Biochemist: The target is a thioredoxin-dependent peroxiredoxin, one of the enzymes that break down peroxides, and this may be a single domain of it.
Target sequence: MRMLETGAQAPDFTLSDQDGNDVSLTALTGAGKTVVVYFYPKADTPGCTTQACSVRDHAEEYAAANAVVLGVSPDPVAKVKKFHAKHDMNFTLLADEDHAVSEQFGVWAEKSMYGKTYMGNLRATFIIAPTGEITHVFPKVSPKTHDDVVLTALGGTALDG
Starting binder, a 78-residue minibinder: QYEEYTEEEAREAIAFMARRYAILKSEEAEKLSVEEVKAMMKEINKMYDRFGGNEEFRKLFTDFMNYADDYIEFREYQ

The predicted pose of the binder on its target:
């Protein structure tokens, strides 16, 4: 399974958000939005919480870049809802319980620790232009630096200092 | 193939893993070094050799390992 690359057309998907409402990638790009799709391993872990709360806290910067952020994990909707409510998230979290969308992006991977393997999402982020083209791929993102990296790619706002 | 185990032994193994997972999810986790968390993961990995065929054990094992891996990554990347 190979991670998607820059220049590729992002596969379309529709997933349920934290409230059980359908969110379609092509509906957002067709409305002229840049879409930041980030994948994370598991709702309400320390790293995933740090990443999601940082996205929440940079909401104005994403809005200024005409960007919608979608966070995707293999958790069921009920867990995503609890995570979203617990931290007062102000952006969309999507449930990919059967990991089908994560597989399409090539981020559902076999991980290995001390000789045993288990499946999970890589912490990867994709920027998708309104044309549907993947313009940036960040295959391994630190939770603490995620927004600096992504916002720089969206318009360089973090680098003007 | 796999060593035999009783339902009681499987229940005890699942409970053992659940207690470790609860510690890792609690405020007490801040008192653990990264090396201590890795030791916890290694301990639970050894249990997989015996109990890996048990569905409930496997589900908790996957959940624990994804959490612990994320926790270590969080601690090691500033």
């Amino acid at each position: 399974m190979r991670m998607l690359e820059t220049g590729a057309q992002a596969p379309d998907f529709t997933l349920s958000d934290q409230d059980g409402n359908d969110v379609s990638l092509t509906a957002l790009t067709g409305a002229g939005k840049t879409v930041v799709v980030y994948f994370y391993p598991k709702a309400d872990t320390p790293g995933c919480t740090t990443q999601a709360c940082s996205v929440r806290d940079h909401a104005e910067e994403y809005a200024a870049a005409n960007a919608v952020v979608l966070g995707v994990s293999p958790d069921p909707v009920a867990k995503v809802k609890k995570f979203h409510a617990k931290h007062d998230m102000n952006f969309t979290l999507l449930a990919d319980e059967d990991h089908a969308v994560s597989e399409q992006f090539g981020v559902w991977a076999e991980k290995s620790m001390y000789g045993k393997t288990y499946m999970g999402n890589l912490r990867a982020t994709f920027i998708i232009a309104p044309t549907g083209e993947i313009t940036h791929v960040f295959p391994k993102v630190s939770p603490k630096t995620h927004d600096d990296v992504v916002l720089t790619a969206l318009g360089g706002t973090a680098l003007d200092g | 193939q796999y060593e035999e185990y009783t339902e009681e032994e499987a229940r005890e193994a699942i409970a053992f893993m659940a207690r470790r997972y609860a510690i890792l999810k609690s405020e007490e986790a801040e008192k653990l070094s990264v090396e201590e968390v890795k030791a916890m993961m290694k301990e639970i990995n050894k249990m997989y050799d015996r109990f890996g065929g048990n569905e409930e054990f496997r589900k908790l094992f996957t959940d624990f390992m994804n959490y612990a891996d994320d926790y270590i990554e969080f601690r090691e990347y500033q």
How does it sit?

Structural biologist: Helices 3 and 4 do the work. On helix 3, binder M41 and K42 lie against target Y114, and D49 forms a salt bridge with target K116. On helix 4, binder M65 meets target Y118, D70 reaches target T45, G47 and R123, and F74 rests on target P46 and G47. All of this, contacts and outcomes alike, is computational prediction; no experimental measurements were used.

Biochemist: Start on helix 4, with D63N, D70Q and Y77L together. D63 has a salt bridge with target K42, D70 has one with R123 plus hydrogen bonds to T45 and the backbone of G47, and Y77 only grazes S142 and K144.

Structural biologist: The trio is predicted to be tolerated, with no real change, so the starting design stays the current lead. N63 and Q70 keep hydrogen bonds to target K42 and R123, but both salt bridges are gone, and L77 finds no steady contact. Retained polarity may partly cover for the lost charge.

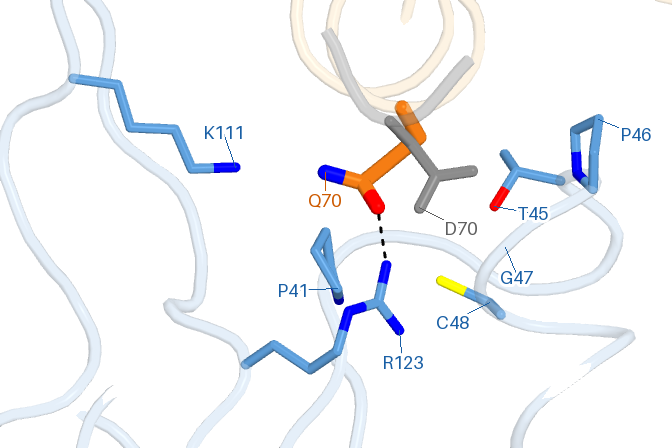
D70Q in close-up, with the old side chain gray, the new one orange, and target residues including T45, G47 and R123 in blue. In every panel, a dashed line is a polar contact in that particular model; the text counts only contacts that most of the models share.

Biochemist: What about D63T, F74L and Y77R? That touches the same salt bridge to target K42, the F74 contact with P46 and G47, and the loose Y77.

Structural biologist: This design comes out behind in the prediction, and the lead stands. The model gives no pose firm enough to read new contacts from. One plausible factor is that threonine has no charge to offer target K42, but the three replacements can't be separated.

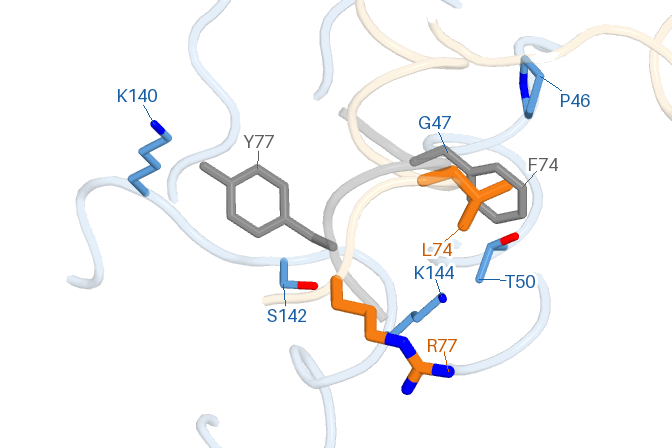
F74L and Y77R in close-up, near target residues P46, G47, T50 and S142.

Biochemist: Now F74W with Y77E, starting from the same two side chains.

Structural biologist: Together they are predicted to be advantageous, and this design becomes the current lead. W74 still covers target P46 and G47 and adds a hydrogen bond to T50. E77 hydrogen-bonds to S142, and its backbone does the same with K144. The likely reason is that tryptophan offers a larger aromatic surface that can also hydrogen-bond.

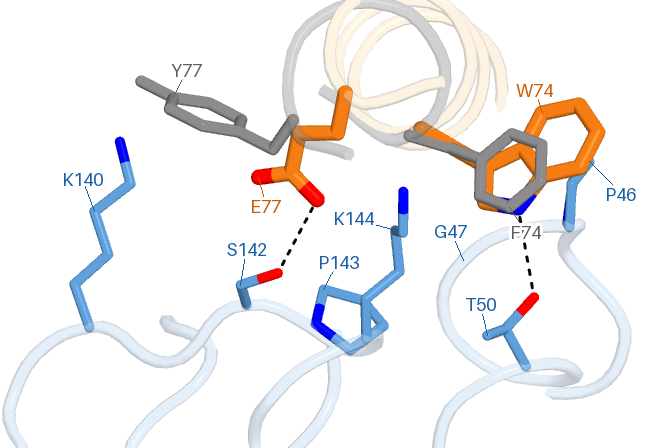
F74W and Y77E in close-up, with target residues P46, G47, T50, S142 and K144.

Biochemist: Next, K38R, D49R and Y71F. K38 lies against target Y114, D49 pairs with K116, and Y71 sits on P46.

Structural biologist: Neither help nor harm is expected, so the lead is unchanged. The binder settles into a different pose, in which R38 hydrogen-bonds to the backbone of target D44 and touches P46, while F71 moves to M113 and Y114. R49 has no steady contact, as one might expect of a positive side chain replacing the partner of a lysine.

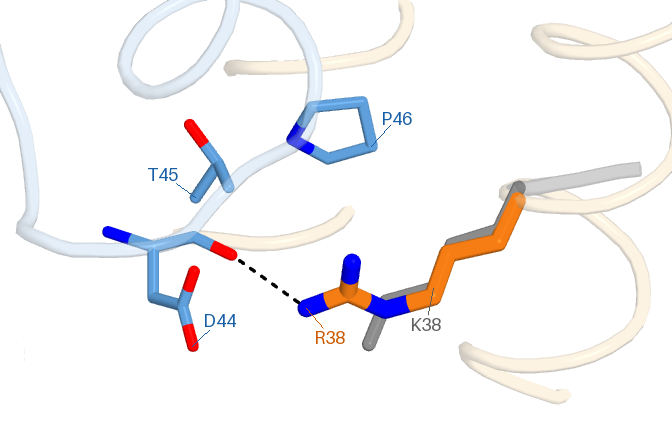
K38R in close-up, the old binder laid onto the new pose, with target residues D44, T45 and P46.

Biochemist: And F61D, D70H and E77I? F61 rests on target K116, D70 holds T45, G47 and R123, and E77 bonds to S142 and K144.

Structural biologist: Again the prediction shows no clear difference, and the lead is kept. The pose shifts once more. D61 forms a salt bridge with target K144, H70 contacts K111, M113 and Y118, and I77 lies on Y118. These new contacts may offset the lost ones, though the set can't say which matter.

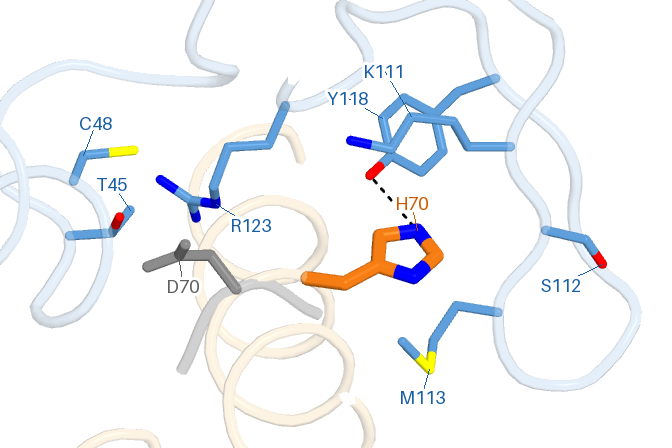
D70H in close-up, with target residues K111, M113, Y118 and R123.

Biochemist: Then Y21W, T62W and D70E. Y21 barely reaches target K42, T62 touches Y118, and D70 has its usual partners.

Structural biologist: That combination is expected to hurt, so it isn't carried forward. E70 keeps the salt bridge with target R123 and the hydrogen bonds at T45 and G47, but no longer packs against those two. W62 spreads over K116, T117 and Y118, and W21 touches nothing steadily. The contacts don't single out a cause.

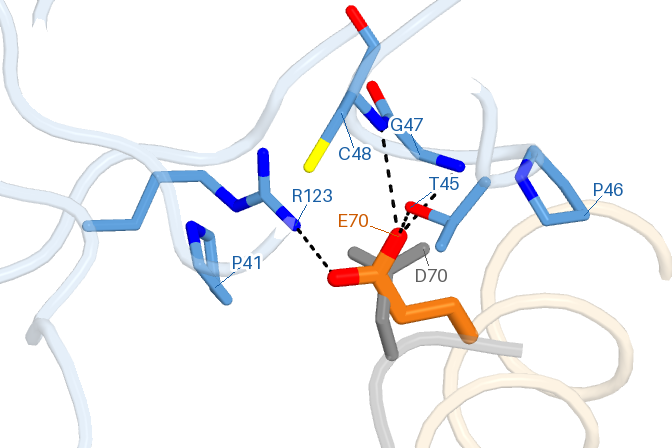
D70E in close-up, with target residues T45, P46, G47 and R123.

Biochemist: Consider Q1G, E30Q and N45A. Q1 and E30 have no steady target contact, whereas N45 hydrogen-bonds to the backbone of target M113 and Y114 and touches K116.

Structural biologist: The design comes out ahead in the prediction and takes over as the current lead. Oddly, A45 only brushes Y114 and K116, and G1 and Q30 still touch nothing. The contacts don't explain the gain, since hydrogen bonds are lost, and no single replacement can be credited.

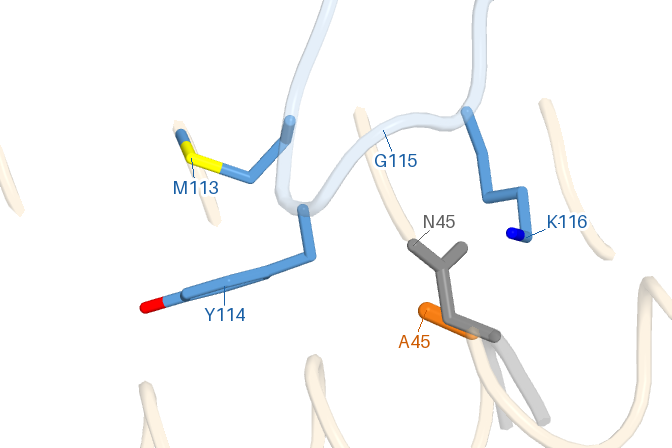
N45A in close-up, with target residues M113, Y114 and K116.

Biochemist: Now Y48R, E73L and E77L. Y48 lies on target K116, E73 is loosely near K140, and E77 bonds to S142.

Structural biologist: These are predicted to be severely damaging, and the lead holds. In an altered pose, R48 sits against target K144, L73 against K42 and Y118, and L77 against Y118. A likely problem is charge: two acids disappear and an arginine arrives beside a target surface rich in lysine.

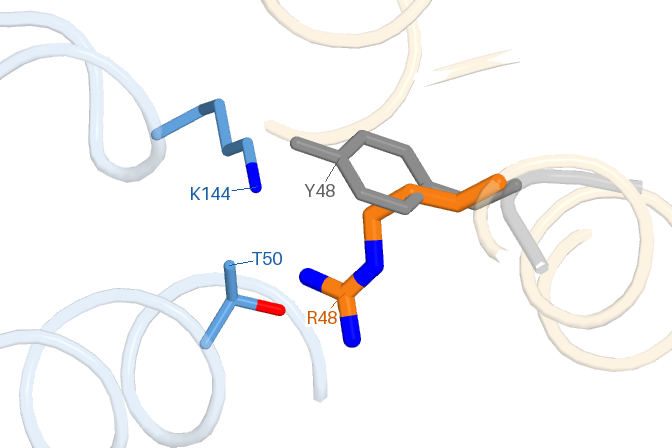
Y48R in close-up, the old binder laid onto the new pose, with target residues T50 and K144.

Biochemist: How about Y21W with K42D? Y21 grazes target K42, and the binder's own K42 packs on target Y114.

Structural biologist: The pair falls far behind in the prediction and is dropped. W21 now packs on target K42, and D42 still lies on Y114, while T62 loses its touch on Y118. An acid might seem welcome near so many lysines, yet nothing in the contacts accounts for so large a loss.

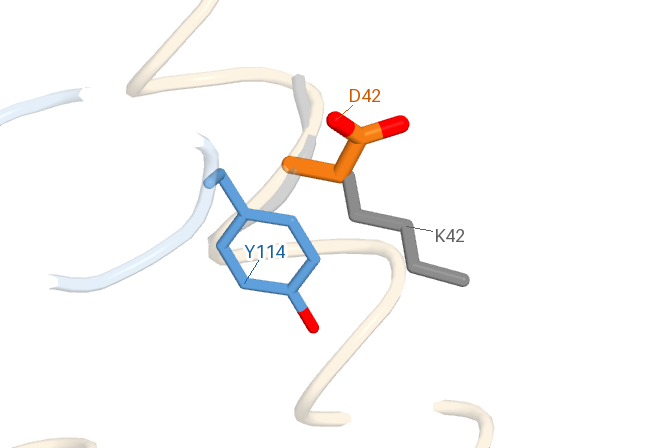
K42D in close-up, with target residue Y114.

Biochemist: Next come K38I, M41W and W74K. K38 touches target Y114, M41 covers M113 and Y114, and W74 holds P46, G47 and T50.

Structural biologist: A large loss is predicted, leaving the lead in place. I38 keeps Y114, and W41 even adds Y118. K74 retains P46 and the hydrogen bond to T50 but leaves G47, and E77 loses S142. Lysine lacks tryptophan's aromatic surface, which may be part of the trouble.

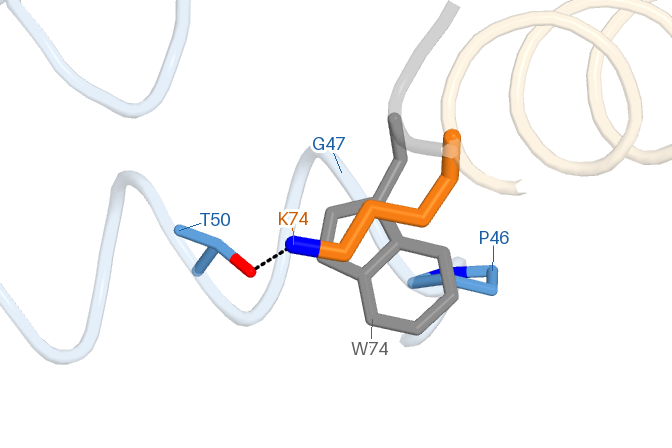
W74K in close-up, with target residues P46, G47 and T50.

Biochemist: Try F61Y, Y67F and E77N. F61 covers target K116 and Y118, Y67 covers T45 and P46, and E77 bonds to S142.

Structural biologist: By a wide margin, this set is expected to hurt, and the lead survives. The pose changes: Y61 moves to target K144, F67 to M113, and N77 barely meets K42. Asparagine has no charge to offer nearby lysines, but with everything shifted, that is only a partial guess.

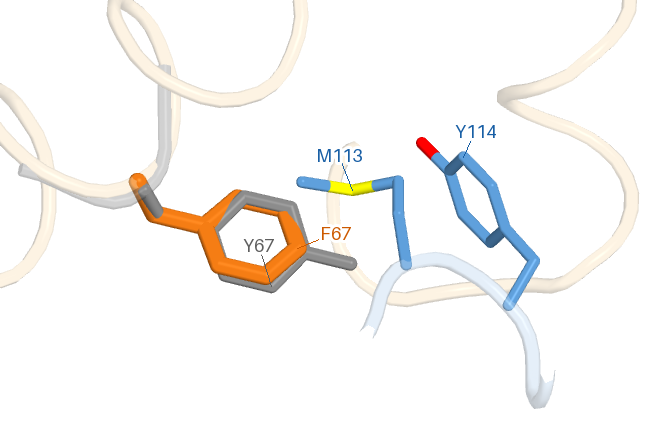
Y67F in close-up, the old binder laid onto the new pose, with target residues M113 and Y114.

Biochemist: M65I, D69M and D70V alter three neighbors on helix 4. M65 packs on target Y118, D69 skims K111, M113 and Y118, and D70 has its salt bridge and hydrogen bonds.

Structural biologist: Heavily damaging, says the prediction, so the lead stays put. I65 and M69 both pack on target M113 and Y118, but V70 keeps only greasy contact with P41 and T45. Valine can't form a salt bridge with R123, which probably contributes.

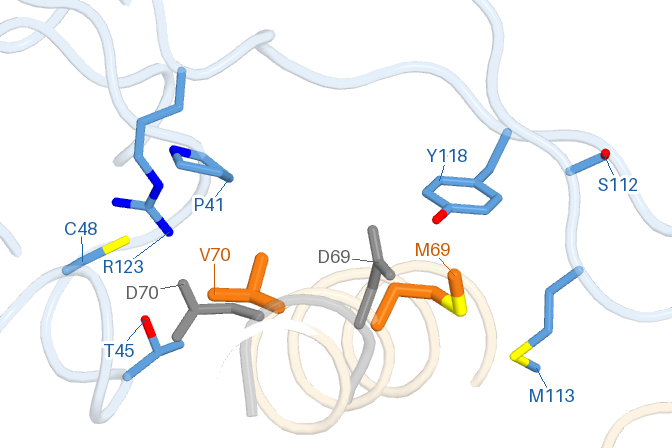
D70V and D69M in close-up, with target residues P41, T45, M113, Y118 and R123.

Biochemist: K42D returns, this time with Y48K. Binder K42 lies on target Y114 and Y48 on K116.

Structural biologist: It comes out behind, though less severely than K42D did alongside Y21W. D42 again stays on target Y114, and K48 hydrogen-bonds to the backbone of T117. Swapping an aromatic ring for a positive charge near K116 may be unfavorable. The lead is unchanged.

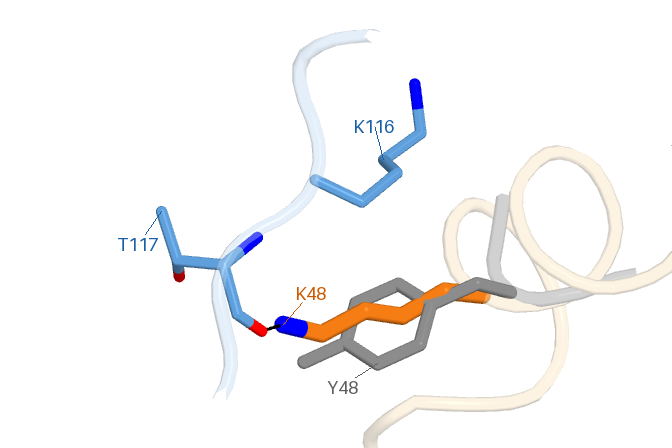
Y48K in close-up, with target residues K116 and T117.

Biochemist: What of K38Y, D49Q and W74T? The old contacts are target Y114 for K38, the K116 salt bridge for D49, and P46, G47 and T50 for W74.

Structural biologist: This design is predicted to be far worse, and the lead remains. Y38 packs on target M113, with its backbone bonded to Y114. Q49 hardly meets K116, and T74 keeps only G47. The small threonine gives up aromatic surface and glutamine gives up charge, so either could contribute.

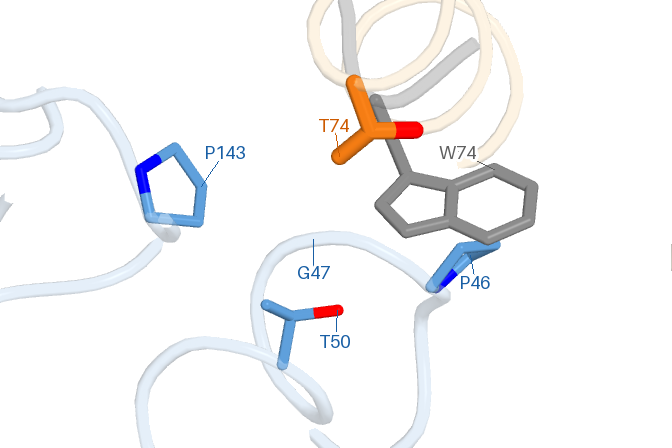
W74T in close-up, with target residues P46, G47 and T50.

Biochemist: Now K38M, K42Y and M65I. Both lysines lie on target Y114, and M65 lies on Y118.

Structural biologist: The three are expected to hurt, so the lead is retained. M38 contributes just a backbone hydrogen bond to target Y114, Y42 still packs there, and I65 touches M113 as well as Y118. Nearby, M41 loses Y114 and F61 loses Y118. No one change explains the result.

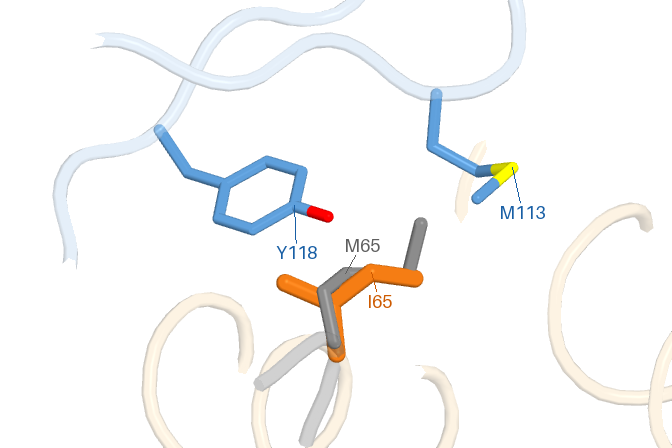
M65I in close-up, with target residues M113 and Y118.

Biochemist: Take K25T, K38E and D63E. K25 touches nothing steadily, K38 packs on target Y114, and D63 both packs on and pairs with target K42.

Structural biologist: This set is predicted to be advantageous and becomes the current lead. E38 adds a hydrogen bond to target Y114, E63 keeps the K42 salt bridge, and T25 remains free of contact. D69 and E73 gain salt bridges with K111 and K140, though D70 lets go of G47. More negative charge facing a lysine-rich surface is a sensible explanation.

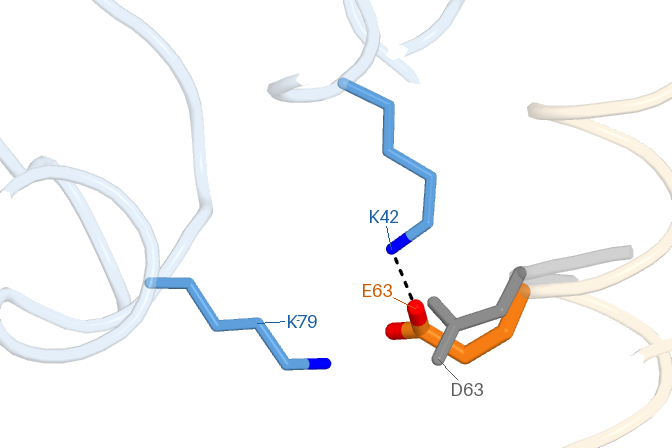
D63E in close-up, with target residues K42 and K79.

Biochemist: So which design ends up best overall?

Structural biologist: That last one, predicted to be far better than the start. It combines Q1G, K25T, E30Q, K38E, N45A, D63E, F74W and Y77E.
Final binder: GYEEYTEEEAREAIAFMARRYAILTSEEAQKLSVEEVEAMMKEIAKMYDRFGGNEEFRKLFTEFMNYADDYIEWREEQ

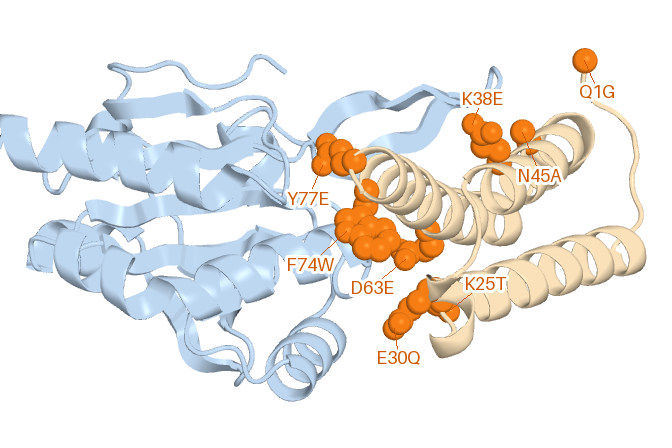
The whole final complex, target pale blue and binder pale orange, with side chains that differ from the start as orange spheres.

Biochemist: What does this target want from a binder?

Structural biologist: The predictions favor acids facing its positive residues: E63 toward target K42, D69 toward K111, D49 toward K116, D70 toward R123 and E73 toward K140. At 70, glutamine and histidine are tolerated within their sets, but no replacement improves on aspartate. At 77, glutamate, bonded to S142, appears in the only gain; leucine and isoleucine give mixed results, while arginine and asparagine appear only in losing sets.

Position 74 favors a broad aromatic over target P46 and G47. Tryptophan is in the winning pair, while leucine, lysine and threonine all sit in losing sets. M41, M65 and F61 supply greasy contact around M113, Y114 and Y118, and Y48 is best left aromatic beside K116.

Charge isn't the whole story. Glutamate suits position 38, yet aspartate at binder position 42 loses both times, so that lysine is worth keeping. What to avoid is stripping acids from helix 4, placing positive charge at 48, or shrinking residue 74. Since nearly every edit came in company, these are leanings, not proofs, and whether any of these designs really binds is unknown.